Minibinder designs against a DUF2922 domain-containing protein

The target was a DUF2922 domain-containing protein from Aerococcaceae.

Target sequence: MQETLNLELLFKTEEGKTKKVTIKEPKEDVSSEVAQAALAAIVGADIFFNEDGLDPYAQATGARYVRRAVQDIYQVQA

Starting binder sequence: HLLSGYPPLPLTEYFRNGRPIKTIYLYERPDGGYVMEVEFPNAEPLRIYFSPDDVKDIKVRRDAHRVRFLQ

Folding the sequences together gives this model.
Amino acid sequence: MQETLNLELLFKTEEGKTKKVTIKEPKEDVSSEVAQAALAAIVGADIFFNEDGLDPYAQATGARYVRRAVQDIYQVQA
Amino acid sequence: HLLSGYPPLPLTEYFRNGRPIKTIYLYERPDGGYVMEVEFPNAEPLRIYFSPDDVKDIKVRRDAHRVRFLQ
């Protein structure tokens, strides 16, 4: 079985669309406090803008671990 | 290496009551992504990694050094 773990930081853009920052191979024990600090740092940095000059990280909406596991039921043998 | 022990100039410094409370640095990665490092006076720094896909349509105000005073 193959497993991958990602940490996703979730935002709402200034246009009201969703935006995601995906961290691969994250630390597995990130606390809610650390996650909130990361989100606040990105939102508060106020140094990012898109092609329309609007903030792509206007408001944080959450942080989550995403674990993906693949279990093959059948494989064609070469 | 962007992280070989030489932090860039800070992008944003935050002060409260004349004391620094956090400092934000941004490093460019060779693959086109970024690392944002947030330093605190009495805690381990926080590092946030942005992939090239996360930022392909995003620009950074690289020529602005900011100082913010919080109450």

All structures and binding effects here were computed, and only experiments could confirm them.

1. Y14F made predicted binding stronger than in the starting design. In the binder's first strand, Y14 had hydrogen-bonded to the backbone of target G44, whereas F14 packed against that residue. Glycine leaves a helix surface exposed, which may suit a flat, nonpolar ring. This became the working design.

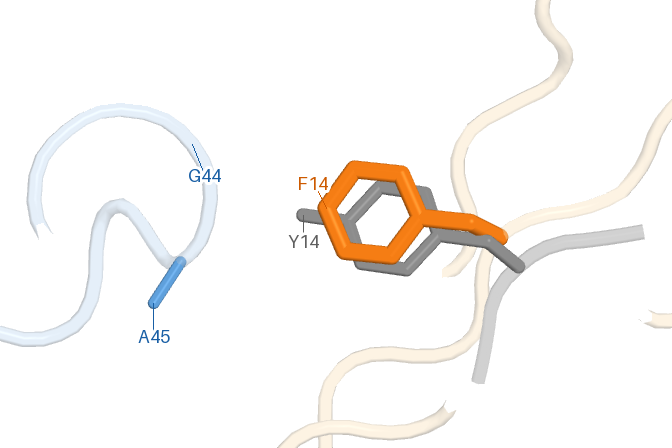
Y14F beside target G44 and A45, with the old side chain in gray, the new one in orange and target residues in blue. Dashes in these pictures mark polar contacts in a single prediction; the text follows the consensus of the predictions, so the two can differ.

2. I58Q with R61Q left computed binding about the same, and neither was kept. In the binder's loop, Q58 still lay against target F48, P56 and Y57 and formed hydrogen bonds to K19 and Y57. Binder Q61 kept the backbone pairing with target I47 but lost the arginine's packing against I47 and F49. Gains and losses may have balanced.

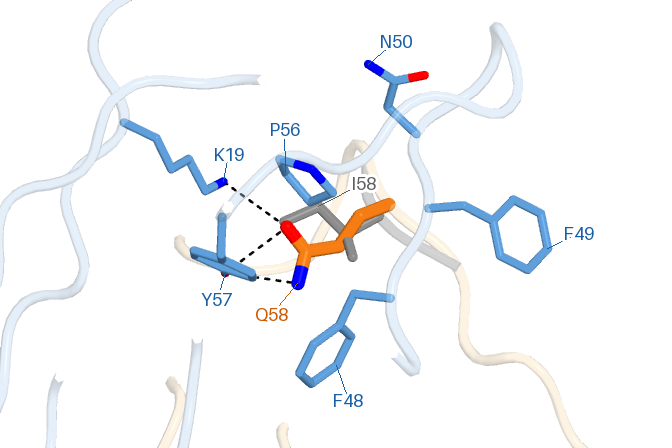
I58Q among target K19, F48, F49, N50, P56 and Y57.

3. With M36L and D54N, predicted binding was much weaker, so the working design stood. In the binder's third strand, M36 had reached target A41, I42 and F48, but the shorter leucine missed F48. In the loop, binder N54 kept its contacts with target V21 and T22 but lost the hydrogen bond from its backbone to K19. Either loss could have mattered.

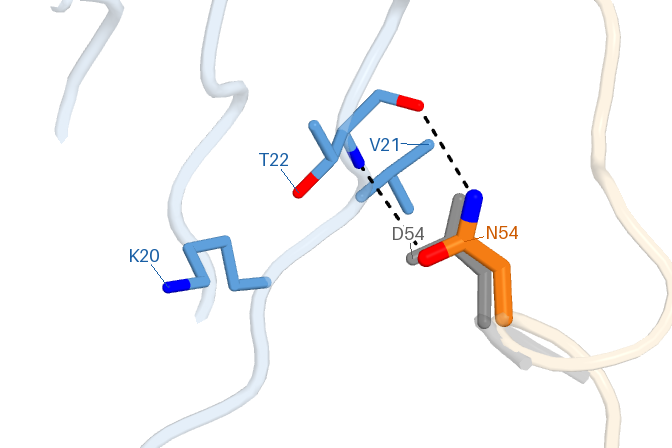
D54N next to target K20, V21 and T22.

4. D54P and R66M made the design far less likely to bind, by the model, and were dropped. Binder D54 had hydrogen-bonded to target K19 and T22, and R66, in the binder's fifth strand, had formed a salt bridge with target D46. Proline restricts the backbone and methionine has no charge, so both sites may have suffered, but the binder could not be placed reliably.

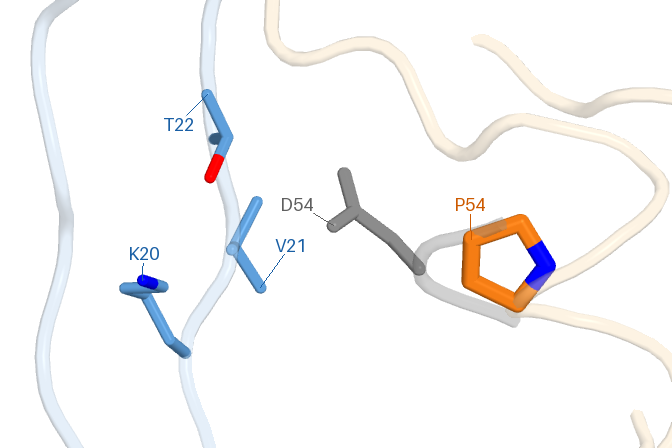
D54P with target K20, V21 and T22.

5. Computed binding went down sharply with L46F and D57E, which were discarded. L46, in the binder's fourth strand, had rested on target A37 and A38, while binder D57 had sat near the like charge of target E51. Glutamate preserved that negative charge and phenylalanine added bulk. The modelled complex was too uncertain to show whether either was responsible.

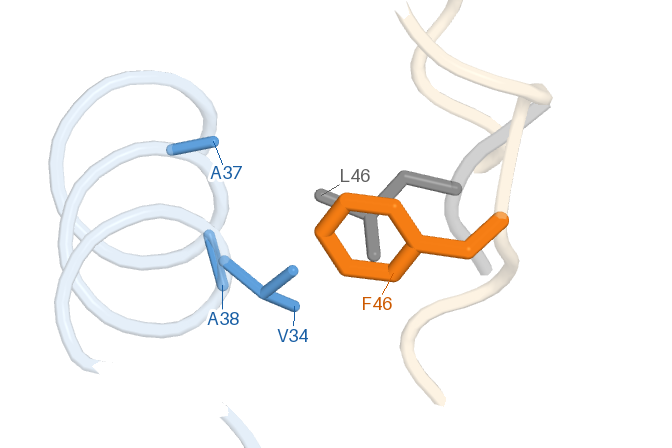
L46F near target V34, A37 and A38, with the variant laid onto the earlier design's pose.

6. D54N paired with D57T was expected to hurt binding greatly and was not adopted. Binder T57 removed the negative charge near target E51 but only grazed K19, N50 and E51. Binder N54 again lacked the backbone hydrogen bond to target K19. Any relief of charge repulsion was apparently outweighed, though the two mutations' effects could not be separated.

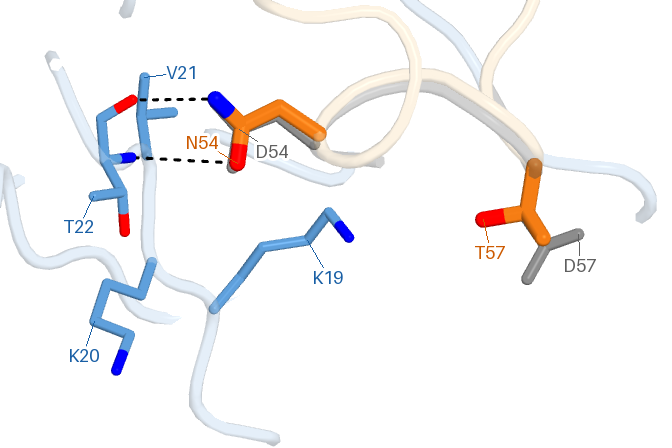
D54N and D57T with target K19, K20, V21 and T22.

7. R29K and Y49I left predicted binding essentially unchanged. Binder position 29, in the second strand, had no lasting target contact with either side chain. Position 49, in the fourth, only brushed target V21, T22 and I23 before and after. Such marginal involvement probably explained the result, and the working design stayed as it was.

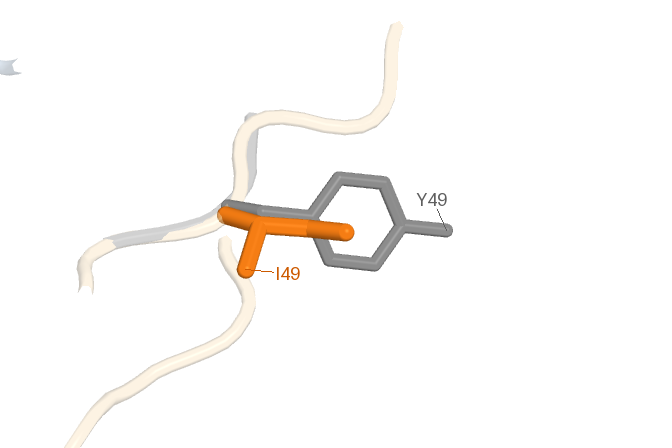
Y49I, with no target residue close enough to be drawn.

8. P10N together with T12V made predicted binding much stronger. In the binder's first strand, N10 lay against target I47 as the proline had. Binder V12 gave up the threonine's hydrogen bond to the backbone of target A45 and made only faint contact with A45 and I47. Meanwhile binder R66 gained a hydrogen bond to that backbone and lost its salt bridge to target D46. These exchanges did not readily explain so large a gain. Both mutations joined Y14F in the working design.

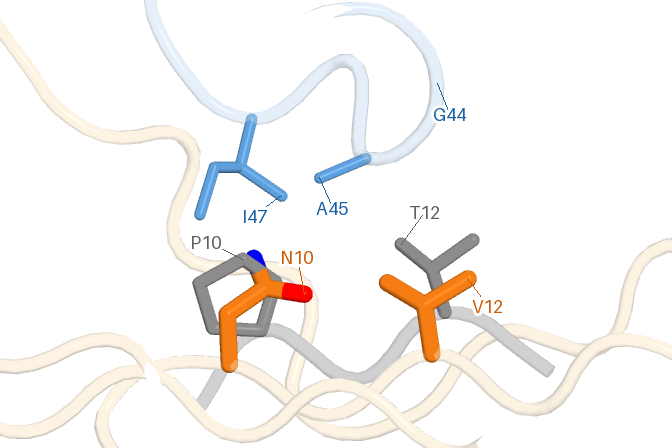
T12V and P10N beside target G44, A45 and I47.

9. The design with I48F and V60M was far less likely to bind, by the model, and was set aside. I48, in the binder's fourth strand, had fitted against target helix residues A38 and I42, and binder V60 against target F48. Larger side chains may have crowded these sites, but no dependable arrangement of the complex emerged to check this.

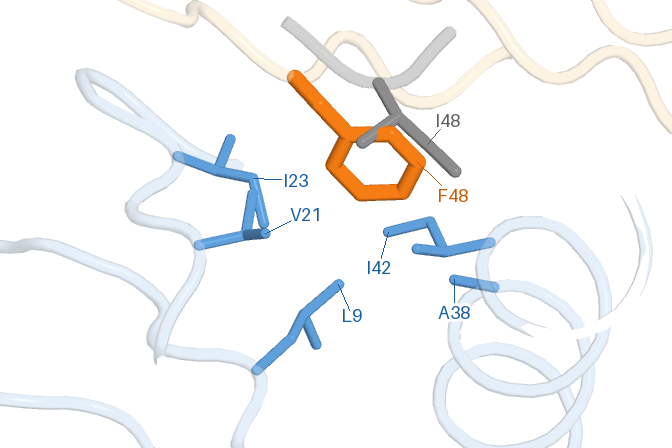
I48F among target L9, V21, I23, A38 and I42.

10. V12E and I24F sent computed binding far down, and neither was retained. Binder E12 had no steady partner, while in the second strand F24 touched target A45 and I47 instead of A41 and A45. The binder shifted: its F14 moved from target G44 to A40, and its N10 left target I47. A new salt bridge from binder R19 to target E33 evidently did not compensate.

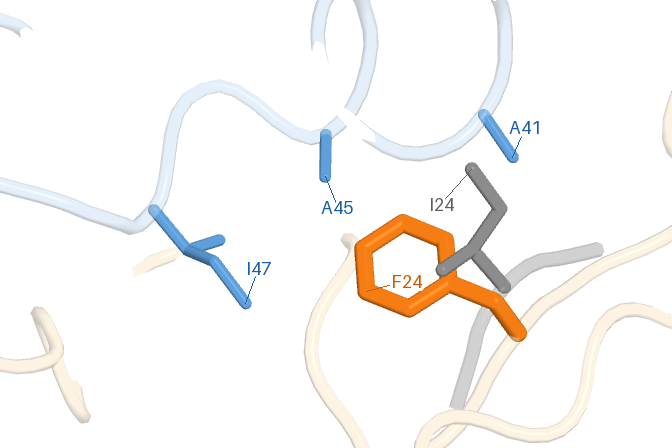
I24F with target A41, A45 and I47.

11. Predicted binding was much weaker with L26E and K59Y, so both were dropped. L26, in the binder's second strand, had covered target I47 and F48, and binder K59 had paired backbones with target F49 and leaned on it. Burying a carboxylate against nonpolar residues was a plausible cost, although the new contacts could not be modelled with confidence.

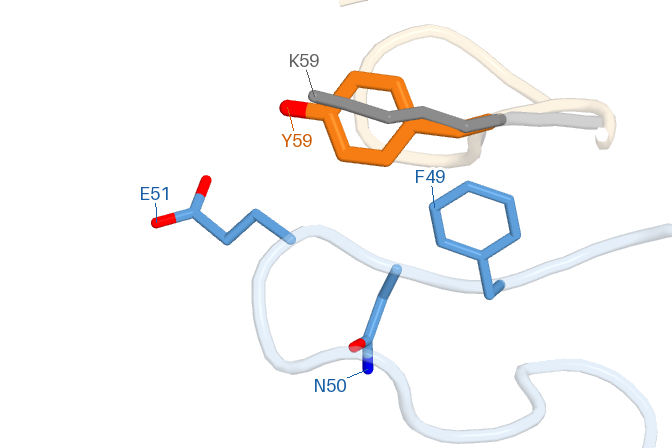
K59Y near target F49, N50 and E51.

12. L26W and K59L, at the same positions, were also expected to hurt badly and were not kept. Again the binder's placement was uncertain. Tryptophan is hydrophobic but may have been too large for the leucine's place against target I47 and F48. Both this design and the previous one also removed the lysine beside target F49, an equally possible cause.

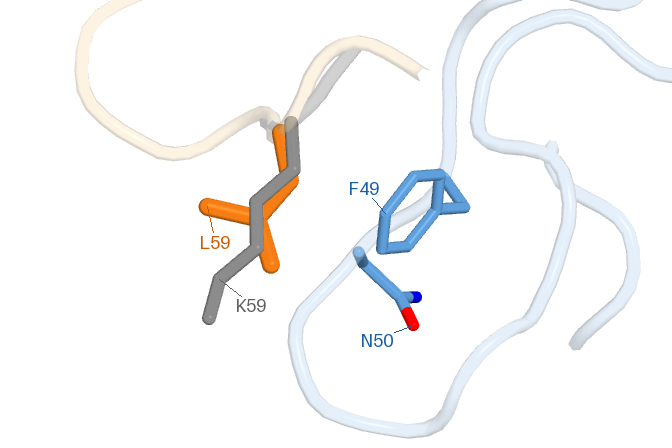
K59L beside target F49 and N50.

13. F14L alone made predicted binding much weaker. Where the binder's phenylalanine had lain against target G44, leucine scarcely reached it. Together with the earlier tyrosine result, this suggested that the site favored a broad aromatic face without a hydroxyl, and that being hydrophobic was not enough. The working design kept F14.

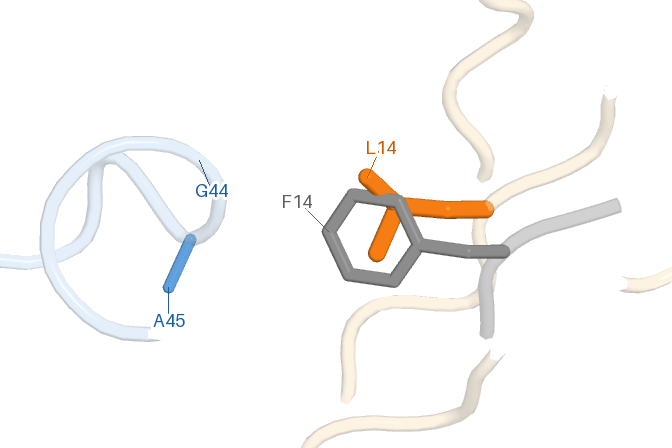
F14L next to target G44 and A45.

14. With N10P and D54N, computed binding fell steeply, and the pair was discarded. The restored proline still touched target I47, but binder R66 lost the hydrogen bond to target A45 that had returned in design 8. Binder N54 once more lacked the bond to target K19. The fall could have come from either site or both.

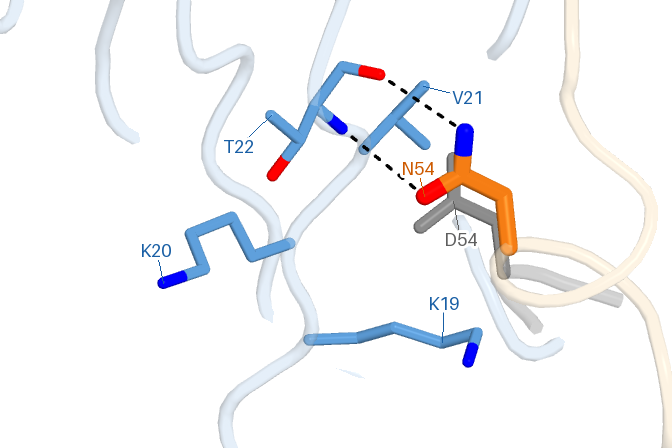
D54N alongside target K19, K20, V21 and T22.

15. I24L and L46D left the design much less likely to bind, by the model, and were not carried forward. Binder L24 held on to target A41 but lost A45. Binder D46 formed a salt bridge with target K27 in place of the leucine's packing against A37 and A38, and binder V38 lost contact with target A41. A charge pair seemed a poor substitute for nonpolar cover along this helix.

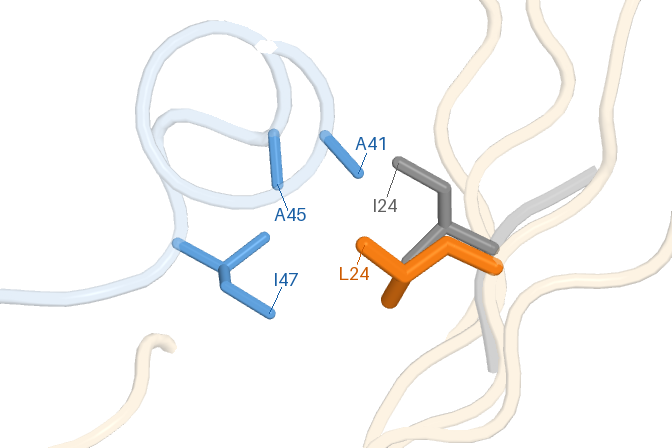
I24L near target A41, A45 and I47.

16. V12A with F14I was expected to hurt severely, and the working design was unchanged. Binder A12 made no consistent contact, and I14 sat on target A40 instead of G44. Binder N10 and L26 lost target I47 and F48, respectively, while binder R19 gained a salt bridge to target E33. The resemblance to design 10 suggested that the first strand helped position the binder along the helix.

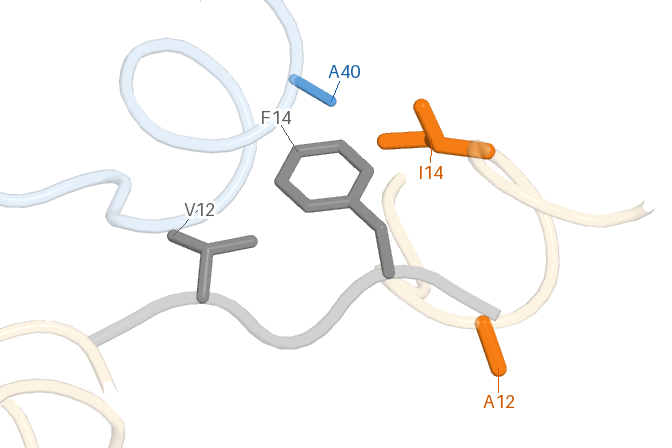
F14I and V12A near target A40, with the old binder laid onto the new pose.

17. Computed binding went up with Y49P and I58L. Binder P49 packed against target I23, which the tyrosine had only skimmed. Binder L58 kept target F48, P56 and Y57 and traded K19 for N50. Target F48 also gained contact with binder V55 while losing binder M36. A better nonpolar fit at either mutated site may have helped, and both mutations entered the working design.

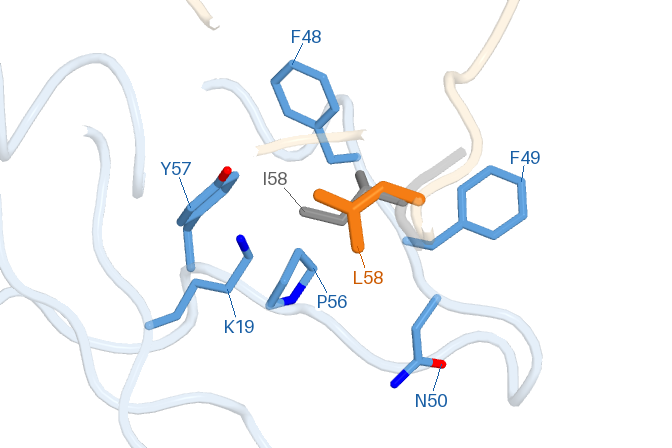
I58L among target K19, F48, F49, N50, P56 and Y57.

18. L46F and R66H weakened predicted binding and were left out. Binder F46 rested on target A37 and A38 as leucine had, but binder H66 lost the arginine's hydrogen bonds to the backbone of target A45 and D46. The histidine's shorter reach was a plausible cause, though a cost from the phenylalanine could not be excluded.

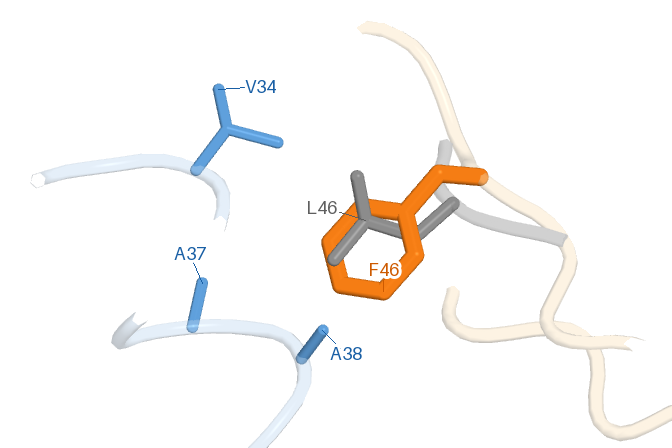
L46F beside target V34, A37 and A38.

19. D54N on its own made little difference to computed binding and was not adopted. This time binder N54 kept the hydrogen bonds to both target K19 and T22, and added packing against V21. The negative charge therefore seemed dispensable here. The earlier losses involving D54N may have reflected its partner mutations, or the missing K19 bond in those versions of the binder.

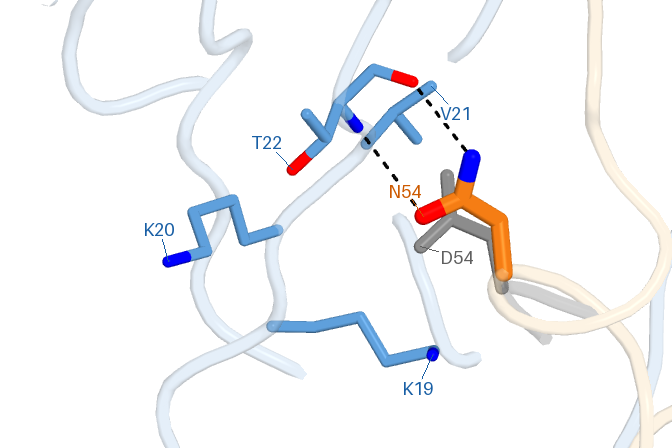
D54N with target K19, K20, V21 and T22.

The best design overall was design 17, which carried P10N, T12V, Y14F, Y49P and I58L. Its predicted binding was much stronger than that of the starting design, and its interface was modelled with confidence.

Final binder sequence: HLLSGYPPLNLVEFFRNGRPIKTIYLYERPDGGYVMEVEFPNAEPLRIPFSPDDVKDLKVRRDAHRVRFLQ

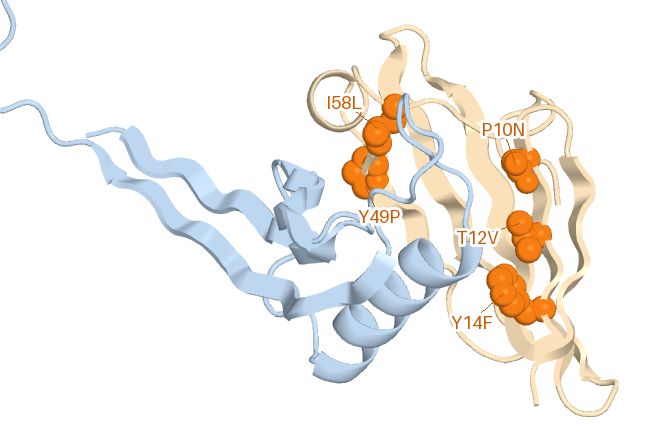
The whole final complex, with the target in pale blue, the binder in pale orange and the side chains that differ from the start as orange spheres.

Against this target, the predictions favored nonpolar cover over the helix from A37 to A45, supplied by binder F14, I24, M36, V38, L46 and I48. The clearest preference was for phenylalanine at binder position 14, over target G44. A second hydrophobic patch, around target I47, F48, P56 and Y57, was met by binder L26, Y34, F50, V55, L58 and V60. Hydrogen bonds bordered this packing: binder K59 and R61 paired backbones with target F49 and I47, binder R66 reached the backbone of target A45 and D46, and either aspartate or asparagine at binder position 54 served target K19 and T22 in the final design. Binder N10 with V12, and P49 with L58, were favored as pairs.

The predictions disfavored replacing binder F14 with an aliphatic residue. They also went against designs with acidic residues at binder positions 12, 26 or 46, bulky aromatics at 24, 26, 46 or 48, or a replacement for R66, although each of those warnings came from paired mutations and was less certain.